The target is a MafI family immunity protein from Sphingomonas, or possibly one domain of it: MNDIAHRVRTLGLGFTDRIESWRLGFALEYIDFNELPLAFETLYTYIDEYSEKISSTEFRELNELSQLLNTPLNSVTRGGLTDLISDQD

The starting binder is a nanobody (VHH) of 118 residues: EVQLVESGGGLVQPGGSLRLSCAASGYTDSIIVRGWYRQAPGKGREFVAAIGRLDRTKYADSVKGRFTISRDNSKNTVYLQMNSLRAEDTAVYYCAAEVLRGGLREYWGQGTQVTVSS

Folding the sequences together gives this model.
Amino acid sequence: MNDIAHRVRTLGLGFTDRIESWRLGFALEYIDFNELPLAFETLYTYIDEYSEKISSTEFRELNELSQLLNTPLNSVTRGGLTDLISDQD
Amino acid sequence: EVQLVESGGGLVQPGGSLRLSCAASGYTDSIIVRGWYRQAPGKGREFVAAIGRLDRTKYADSVKGRFTISRDNSKNTVYLQMNSLRAEDTAVYYCAAEVLRGGLREYWGQGTQVTVSS
């Protein structure tokens, strides 16, 4: 649990240049209130809506966390966010 | 759908105070963030303050310490208490709601004018 929570927070903090910090703040604060699936759902929804791109590494982390938290990525038109991938790694 | 109605704007002298209200109606159970934005003439809309589902608040640096966002769930209403008003706070203030329902939807009020002038 703490490892998954740390991974969600680390993922979110990587988006401070792509998503407004107050939005990330709300998403990540759910971790501190034992609402980890809600934190992750809020975060990936903000990524889907506001980020123009993600790295392949970020995409793999989103999918792995989705499975670990049983929180499916619900963007059918974006193929689970694949349309945002712009490889930097 | 969510409908938002602002009230409480007006004319005030520098250093004065105003309290804005934003009443929400419709399908409000899925609202995750309530907030205020403002738009001065010739400028883009800028973030002012927001309150999340757990009553956590966020503020733009320009208003920290002067403005307070709060919520009355019994009335489905969010307030913005604006103290120590300055001329640069003059703007149309919009309330907004973010709804998470299979994706993110944003809803906006019509806006209320706040004018800070001698």

The site is largely helical. It combines an aromatic patch (the target's Trp22, Phe26, Tyr30 and Phe33) with charged residues such as Arg23 and Glu29, and extends along a stretch from Glu41 to Tyr50. The nanobody covers the patch mainly with CDR2 and meets Arg23 and the later stretch with CDR3. Residues are numbered sequentially along each chain, not by an antibody scheme.

All structures and effects on binding here are a model's predictions, not measurements. Each mutant carries one swap in the binder and is compared with the working design, the best so far.

## Leucine 104 to glutamate

Swapping leucine 104 to glutamate in CDR3 has a neutral predicted influence on binding. The leucine lies against the target's Tyr46, Glu49 and Tyr50, whereas the glutamate finds no lasting partner. The binder's Arg101 and Arg105 form new salt bridges to the target's Glu41 and Asp48, perhaps offsetting both the lost packing and the closer approach of binder Glu106 to the like-charged target Glu49. The swap is not kept.

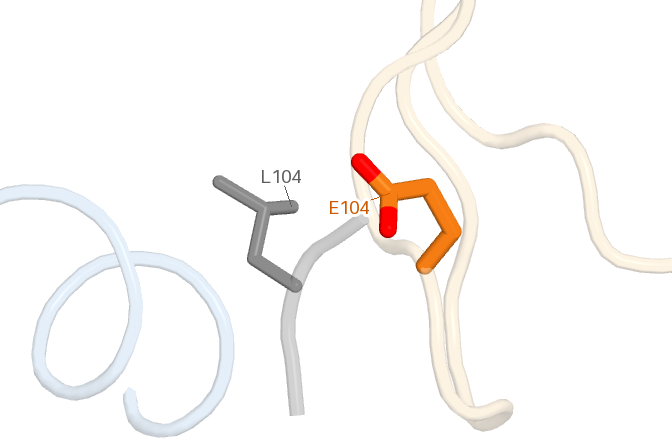
Leucine 104 to glutamate, with the old binder laid onto the new pose and the old side chain gray and the new orange; target residues, blue in other close-ups, are too distant to appear. Each close-up shows one of several predicted models, with close polar atoms joined by dashes; the text follows the consensus of the predictions, so the two can differ.

## Glutamate 98 to valine

With glutamate 98 changed to valine, the interface is predicted to bind worse, and no reliable pose emerges. The glutamate forms a salt bridge with the target's Arg23 and a hydrogen bond with its Tyr46. Valine can do neither, which probably explains the decline. Glutamate stays.

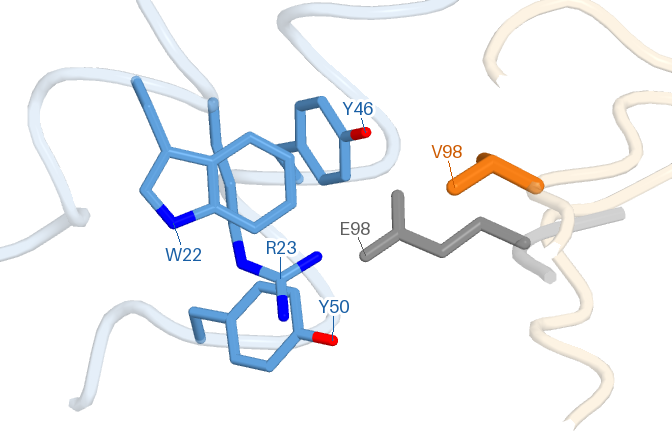
Glutamate 98 to valine, with the target's Trp22, Arg23, Tyr46 and Tyr50.

## Lysine 58 to leucine

The lysine 58 to leucine mutant is expected to lose affinity. This CDR2 lysine lays its hydrocarbon stem along the target's Trp22, Gly25 and Phe26 and pairs its charged tip with Glu29. Leucine offers hydrocarbon without the reach or charge, and the model cannot place the mutant with confidence. Lysine remains.

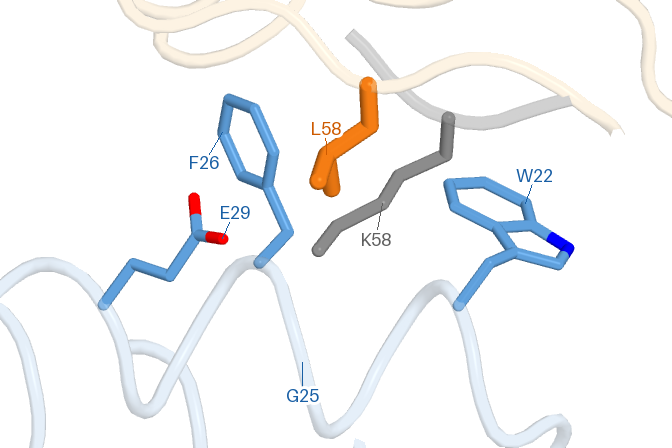
Lysine 58 to leucine, with the target's Trp22, Gly25, Phe26 and Glu29.

## Alanine 50 to serine

With alanine 50 changed to serine, the binder underperforms the working design in the model, and its position becomes uncertain. The alanine's methyl group rests on the target's Trp22 and Phe26. A hydroxyl there would likely give up water without finding a good partner among the rings. Alanine is retained.

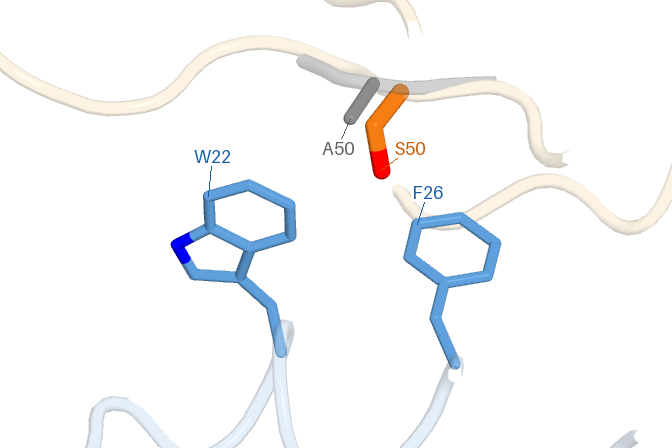
Alanine 50 to serine, with the target's Trp22 and Phe26.

## Leucine 104 to valine

The leucine 104 to valine mutant is predicted to fare worse than the working design and is set aside. Shorter valine may not reach the target's Tyr46, Glu49 and Tyr50, but glutamate gave up those contacts without harm. Valine may lack the compensating contacts, although no trustworthy pose is available to check.

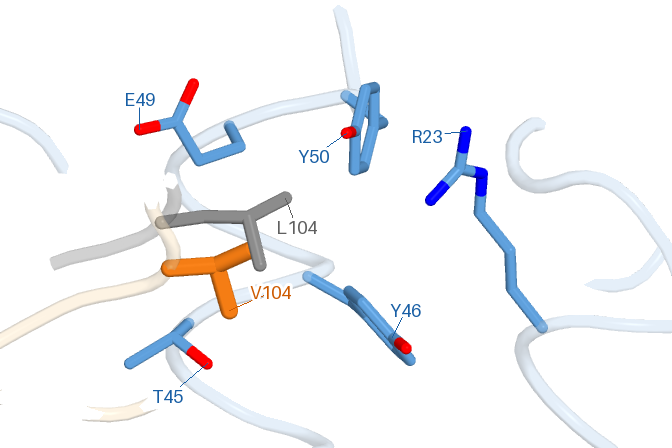
Leucine 104 to valine, with the target's Arg23, Thr45, Tyr46, Glu49 and Tyr50.

## Glycine 52 to alanine

On swapping glycine 52 to alanine, the modelled complex strengthens greatly. Glycine only grazes the target's Phe26, while alanine sets a methyl group against the ring. The binder's Arg56 also gains packing on Phe26 and hydrogen bonds to that residue's backbone and to the target's Tyr30. The methyl probably fills a small gap and may steady CDR2. This mutant becomes the working design.

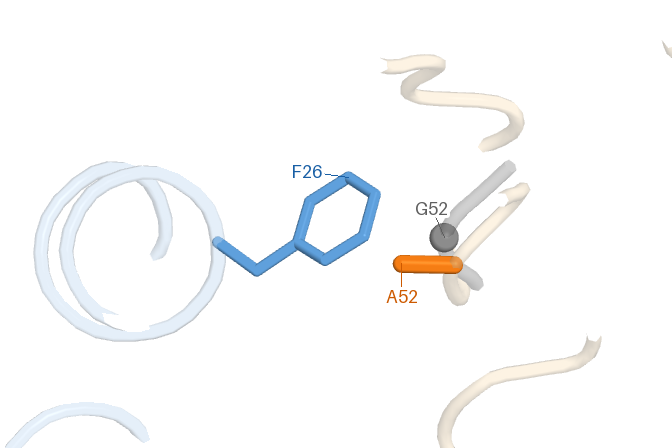
Glycine 52 to alanine, with the target's Phe26.

## Lysine 58 to glutamine

Swapping lysine 58 to glutamine strongly disfavors predicted binding. Glutamine still touches the target's Trp22 and Phe26, but leaves Gly25 and replaces the salt bridge to Glu29 with a hydrogen bond. The binder's Arg56 also loses its new hydrogen bonds. Together with the leucine result, this suggests that the positive charge matters, and lysine stays.

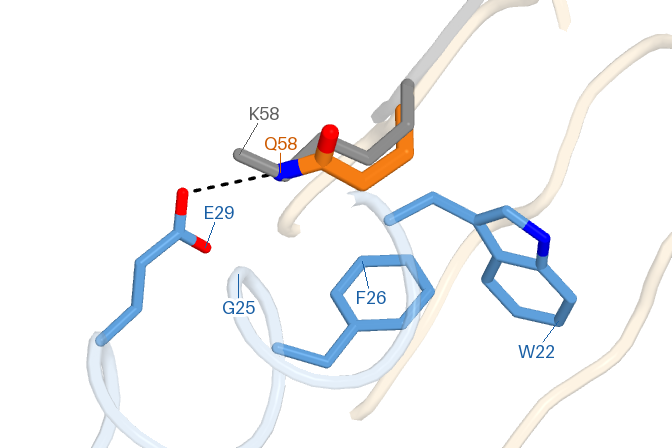
Lysine 58 to glutamine, with the target's Trp22, Gly25, Phe26 and Glu29.

## Valine 33 to alanine

For the valine 33 to alanine mutant, the computed interface binds much worse. This CDR1 valine presses on the target's Phe26, while alanine keeps no stable contact. Trimming the side chain presumably opens a gap beside the ring, so valine is retained.

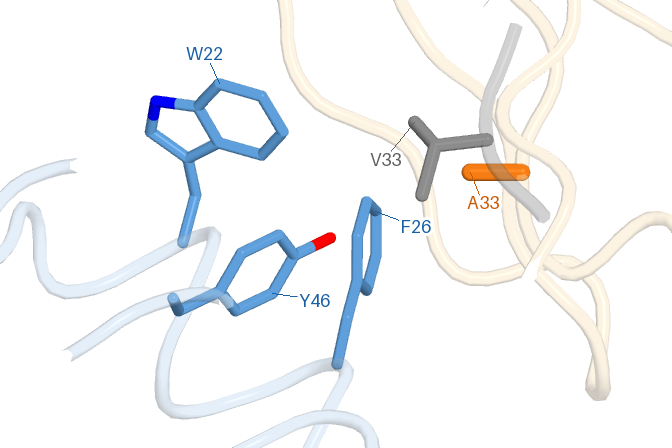
Valine 33 to alanine, with the target's Trp22, Phe26 and Tyr46.

## Threonine 57 to phenylalanine

The threonine 57 to phenylalanine mutant is expected to roughly keep the affinity of the working design. Either side chain merely brushes the target's Phe26, so the added ring apparently finds nothing to grip. The swap is not adopted.

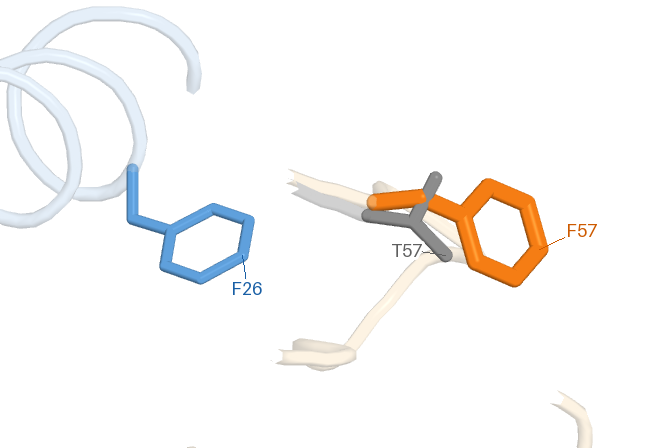
Threonine 57 to phenylalanine, with the target's Phe26.

## Arginine 56 to tyrosine

With arginine 56 changed to tyrosine, the binder falls far below the working design in the model. Arginine lies across the target's Phe26, Glu29, Tyr30 and Phe33, making hydrogen bonds and a salt bridge to Glu29. Tyrosine loses these polar links and the packing on Tyr30. The binder's Lys58 and Glu106 also lose their salt bridges to the target's Glu29 and Arg23, suggesting that the rigid ring disturbs the wider interface. The swap is dropped.

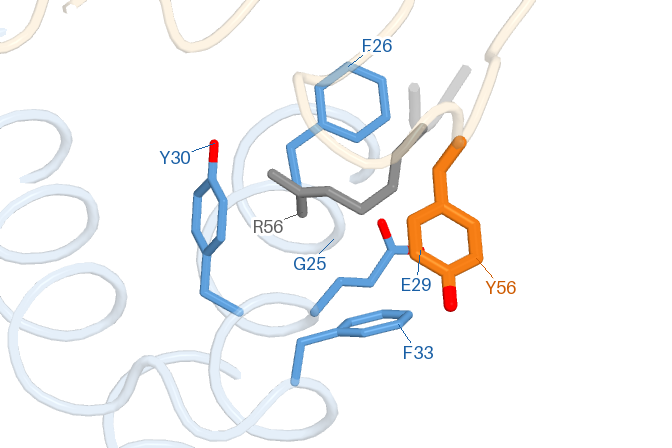
Arginine 56 to tyrosine, with the target's Gly25, Phe26, Glu29, Tyr30 and Phe33.

## Arginine 56 to isoleucine

The arginine 56 to isoleucine mutant is predicted to perform on par with the working design. Isoleucine forfeits the polar links but preserves the packing on the target's Phe26, Glu29, Tyr30 and Phe33, and the binder's Arg53 now reaches Tyr30. Nonpolar contact can apparently stand in for charge here. The working design is unchanged.

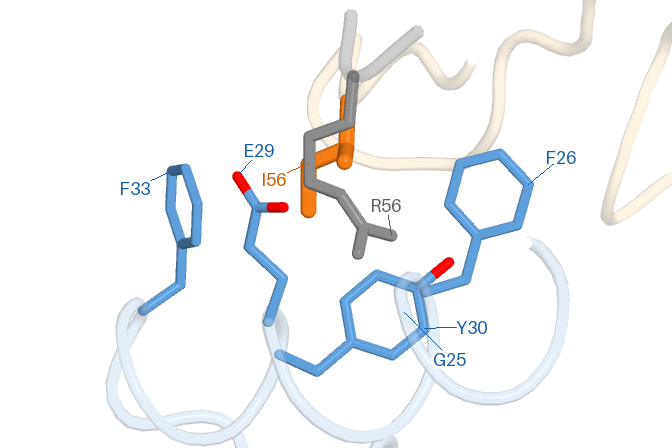
Arginine 56 to isoleucine, with the target's Gly25, Phe26, Glu29, Tyr30 and Phe33.

## Lysine 58 to tyrosine

On swapping lysine 58 to tyrosine, the modelled complex weakens sharply and has no dependable arrangement. Like leucine and glutamine, tyrosine cannot form a salt bridge with the target's Glu29, and its ring may also crowd Trp22 and Phe26. Lysine is kept.

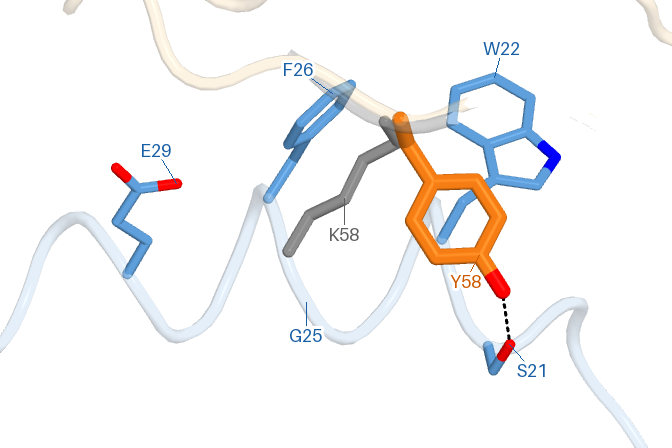
Lysine 58 to tyrosine, with the target's Ser21, Trp22, Gly25, Phe26 and Glu29.

## Arginine 56 to leucine

Swapping arginine 56 to leucine favors predicted binding. Leucine covers the same target residues as isoleucine: Phe26, Glu29, Tyr30 and Phe33. In addition, the binder's Val33 reaches the target's Trp22, and binder Arg53 both leans on the target's Tyr30 and makes a backbone hydrogen bond with it. Leucine branches farther from the main chain than isoleucine, which may let the loop seat more closely. It joins Ala52 in the working design.

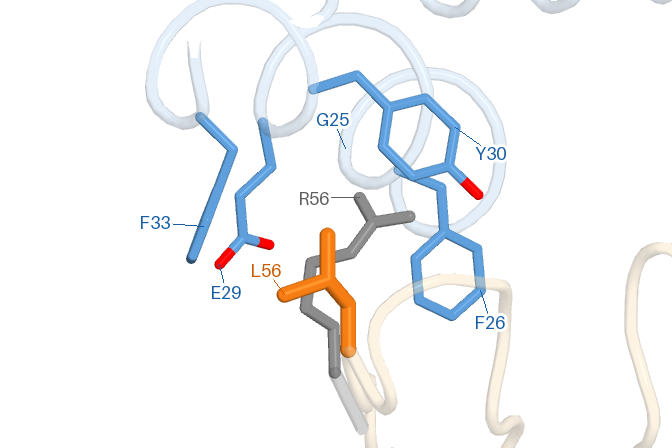
Arginine 56 to leucine, with the target's Gly25, Phe26, Glu29, Tyr30 and Phe33.

## Alanine 52 to methionine

For the alanine 52 to methionine mutant, the interface is predicted to bind far worse. Methionine extends beyond the target's Phe26 to Tyr30 and Thr42, but the binder's Glu98 stops packing against the target's Tyr46. The extra contacts likely reflect crowding in a space suited to a methyl group. Alanine stays.

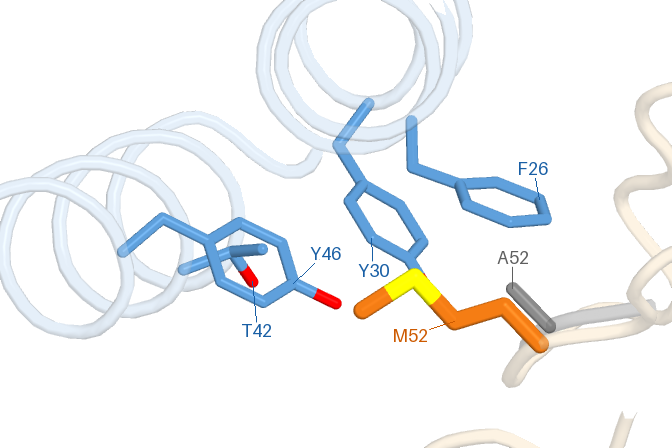
Alanine 52 to methionine, with the target's Phe26, Tyr30, Thr42 and Tyr46.

## Arginine 53 to leucine

The arginine 53 to leucine mutant should, by the model, have much the same affinity as the working design. Leucine preserves the backbone hydrogen bond with the target's Tyr30 and the packing on Tyr30 and Leu38. The charge seems dispensable, but the swap is not taken up.

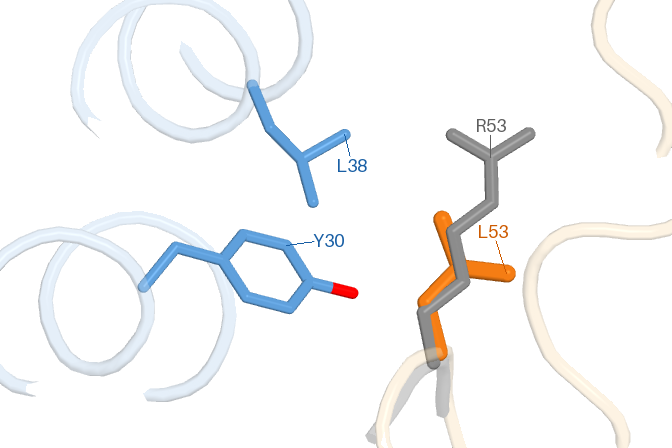
Arginine 53 to leucine, with the target's Tyr30 and Leu38.

## Leucine 100 to isoleucine

With leucine 100 changed to isoleucine, computed binding resembles that of the working design. Both isomers rest on the target's Glu41 and Thr45, a polar surface that seems indifferent to their branching. Leucine remains.

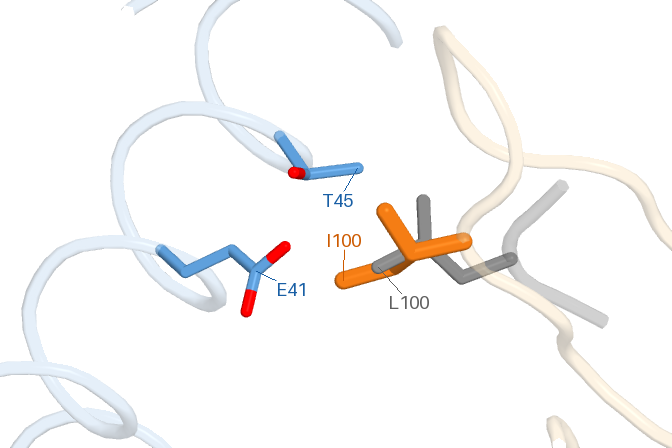
Leucine 100 to isoleucine, with the target's Glu41 and Thr45.

## Leucine 100 to tyrosine

The leucine 100 to tyrosine mutant is predicted to perform about as well as the working design. The ring keeps the target's Glu41 and Thr45 and adds Thr42. Meanwhile the binder's Val33, Leu54 and Glu98 lose packing on the target's Trp22, Tyr30 and Tyr46, respectively. Gains and losses may cancel, and the swap is not kept.

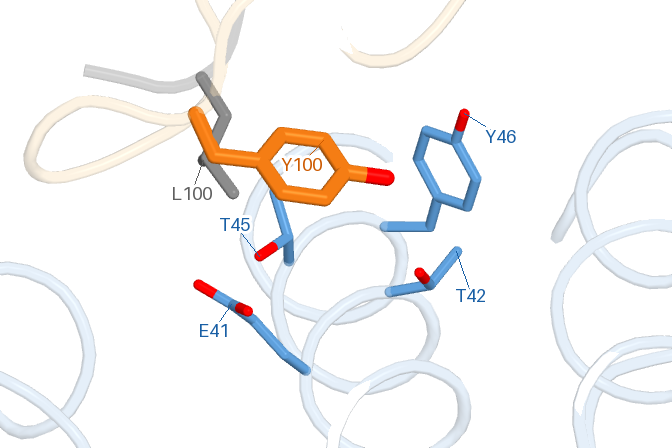
Leucine 100 to tyrosine, with the target's Glu41, Thr42, Thr45 and Tyr46.

## Arginine 53 to serine

After swapping arginine 53 to serine, the modelled complex is about as stable as before. Serine no longer reaches the target's Leu38, and the binder's Leu54 slips off the target's Tyr30. Position 53 nevertheless keeps its packing and backbone hydrogen bond with Tyr30, which may be why such different side chains serve. Arginine is retained.

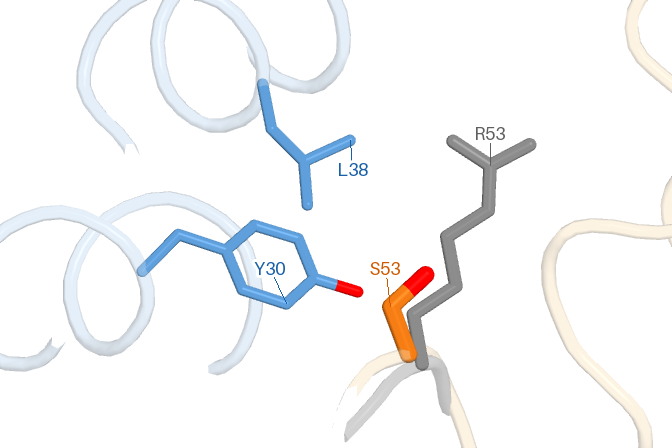
Arginine 53 to serine, with the target's Tyr30 and Leu38.

## Alanine 52 to tyrosine

Swapping alanine 52 to tyrosine heavily disfavors predicted binding, and the model settles on no convincing complex. As with methionine, the side chain is probably too large for the space beside the target's Phe26. The swap is discarded.

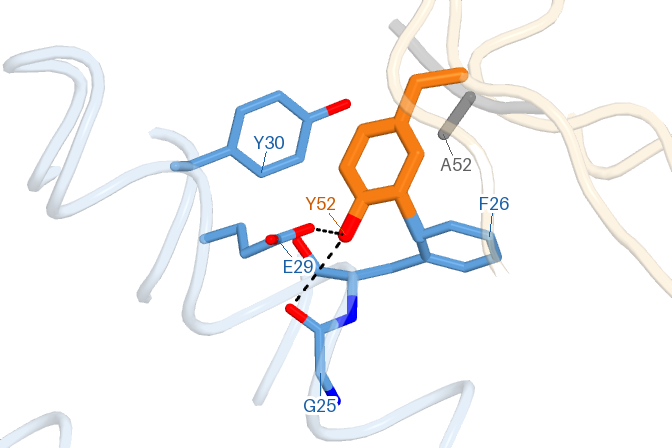
Alanine 52 to tyrosine, with the target's Gly25, Phe26, Glu29 and Tyr30.

## The resulting design

The best design carries glycine 52 to alanine and arginine 56 to leucine. It is predicted to bind far better than the starting nanobody, with moderate confidence in the interface.

Its sequence is: EVQLVESGGGLVQPGGSLRLSCAASGYTDSIIVRGWYRQAPGKGREFVAAIARLDLTKYADSVKGRFTISRDNSKNTVYLQMNSLRAEDTAVYYCAAEVLRGGLREYWGQGTQVTVSS

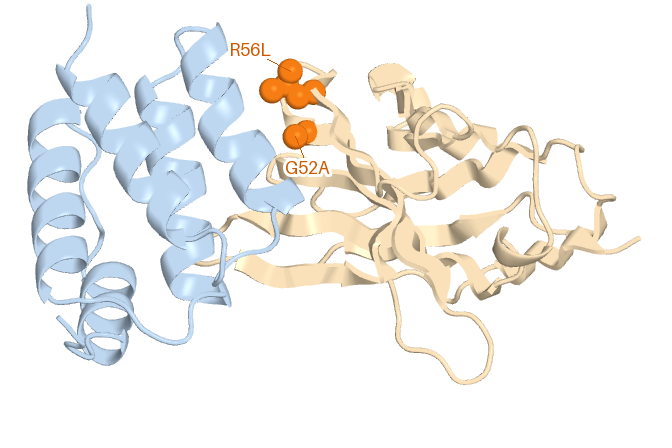
The whole final complex, with the target pale blue, the binder pale orange and the side chains that differ from the start as orange spheres.

## What the target wants

The predictions favor a close nonpolar fit around the target's Phe26 and its aromatic neighbors. In the binder, this means valine at 33, alanine at 50 and 52, and leucine at 56. Shrinking 33, making 50 polar, enlarging 52 to methionine or tyrosine, and placing tyrosine at 56 are all disfavored.

They also favor keeping the binder's Lys58 paired with the target's Glu29, and its Glu98 with the target's Arg23 and Tyr46; every uncharged replacement tried fares worse. The binder's Tyr37, Phe47, Leu54 and Glu106 contact the target too, but are untested.

Binder positions 53, 57 and 100 tolerate the swaps tried without gaining from them, and 104 accepts glutamate but not valine. The predicted gains come from well-sized aliphatic side chains on the aromatic patch, with the charged pairs around it left intact.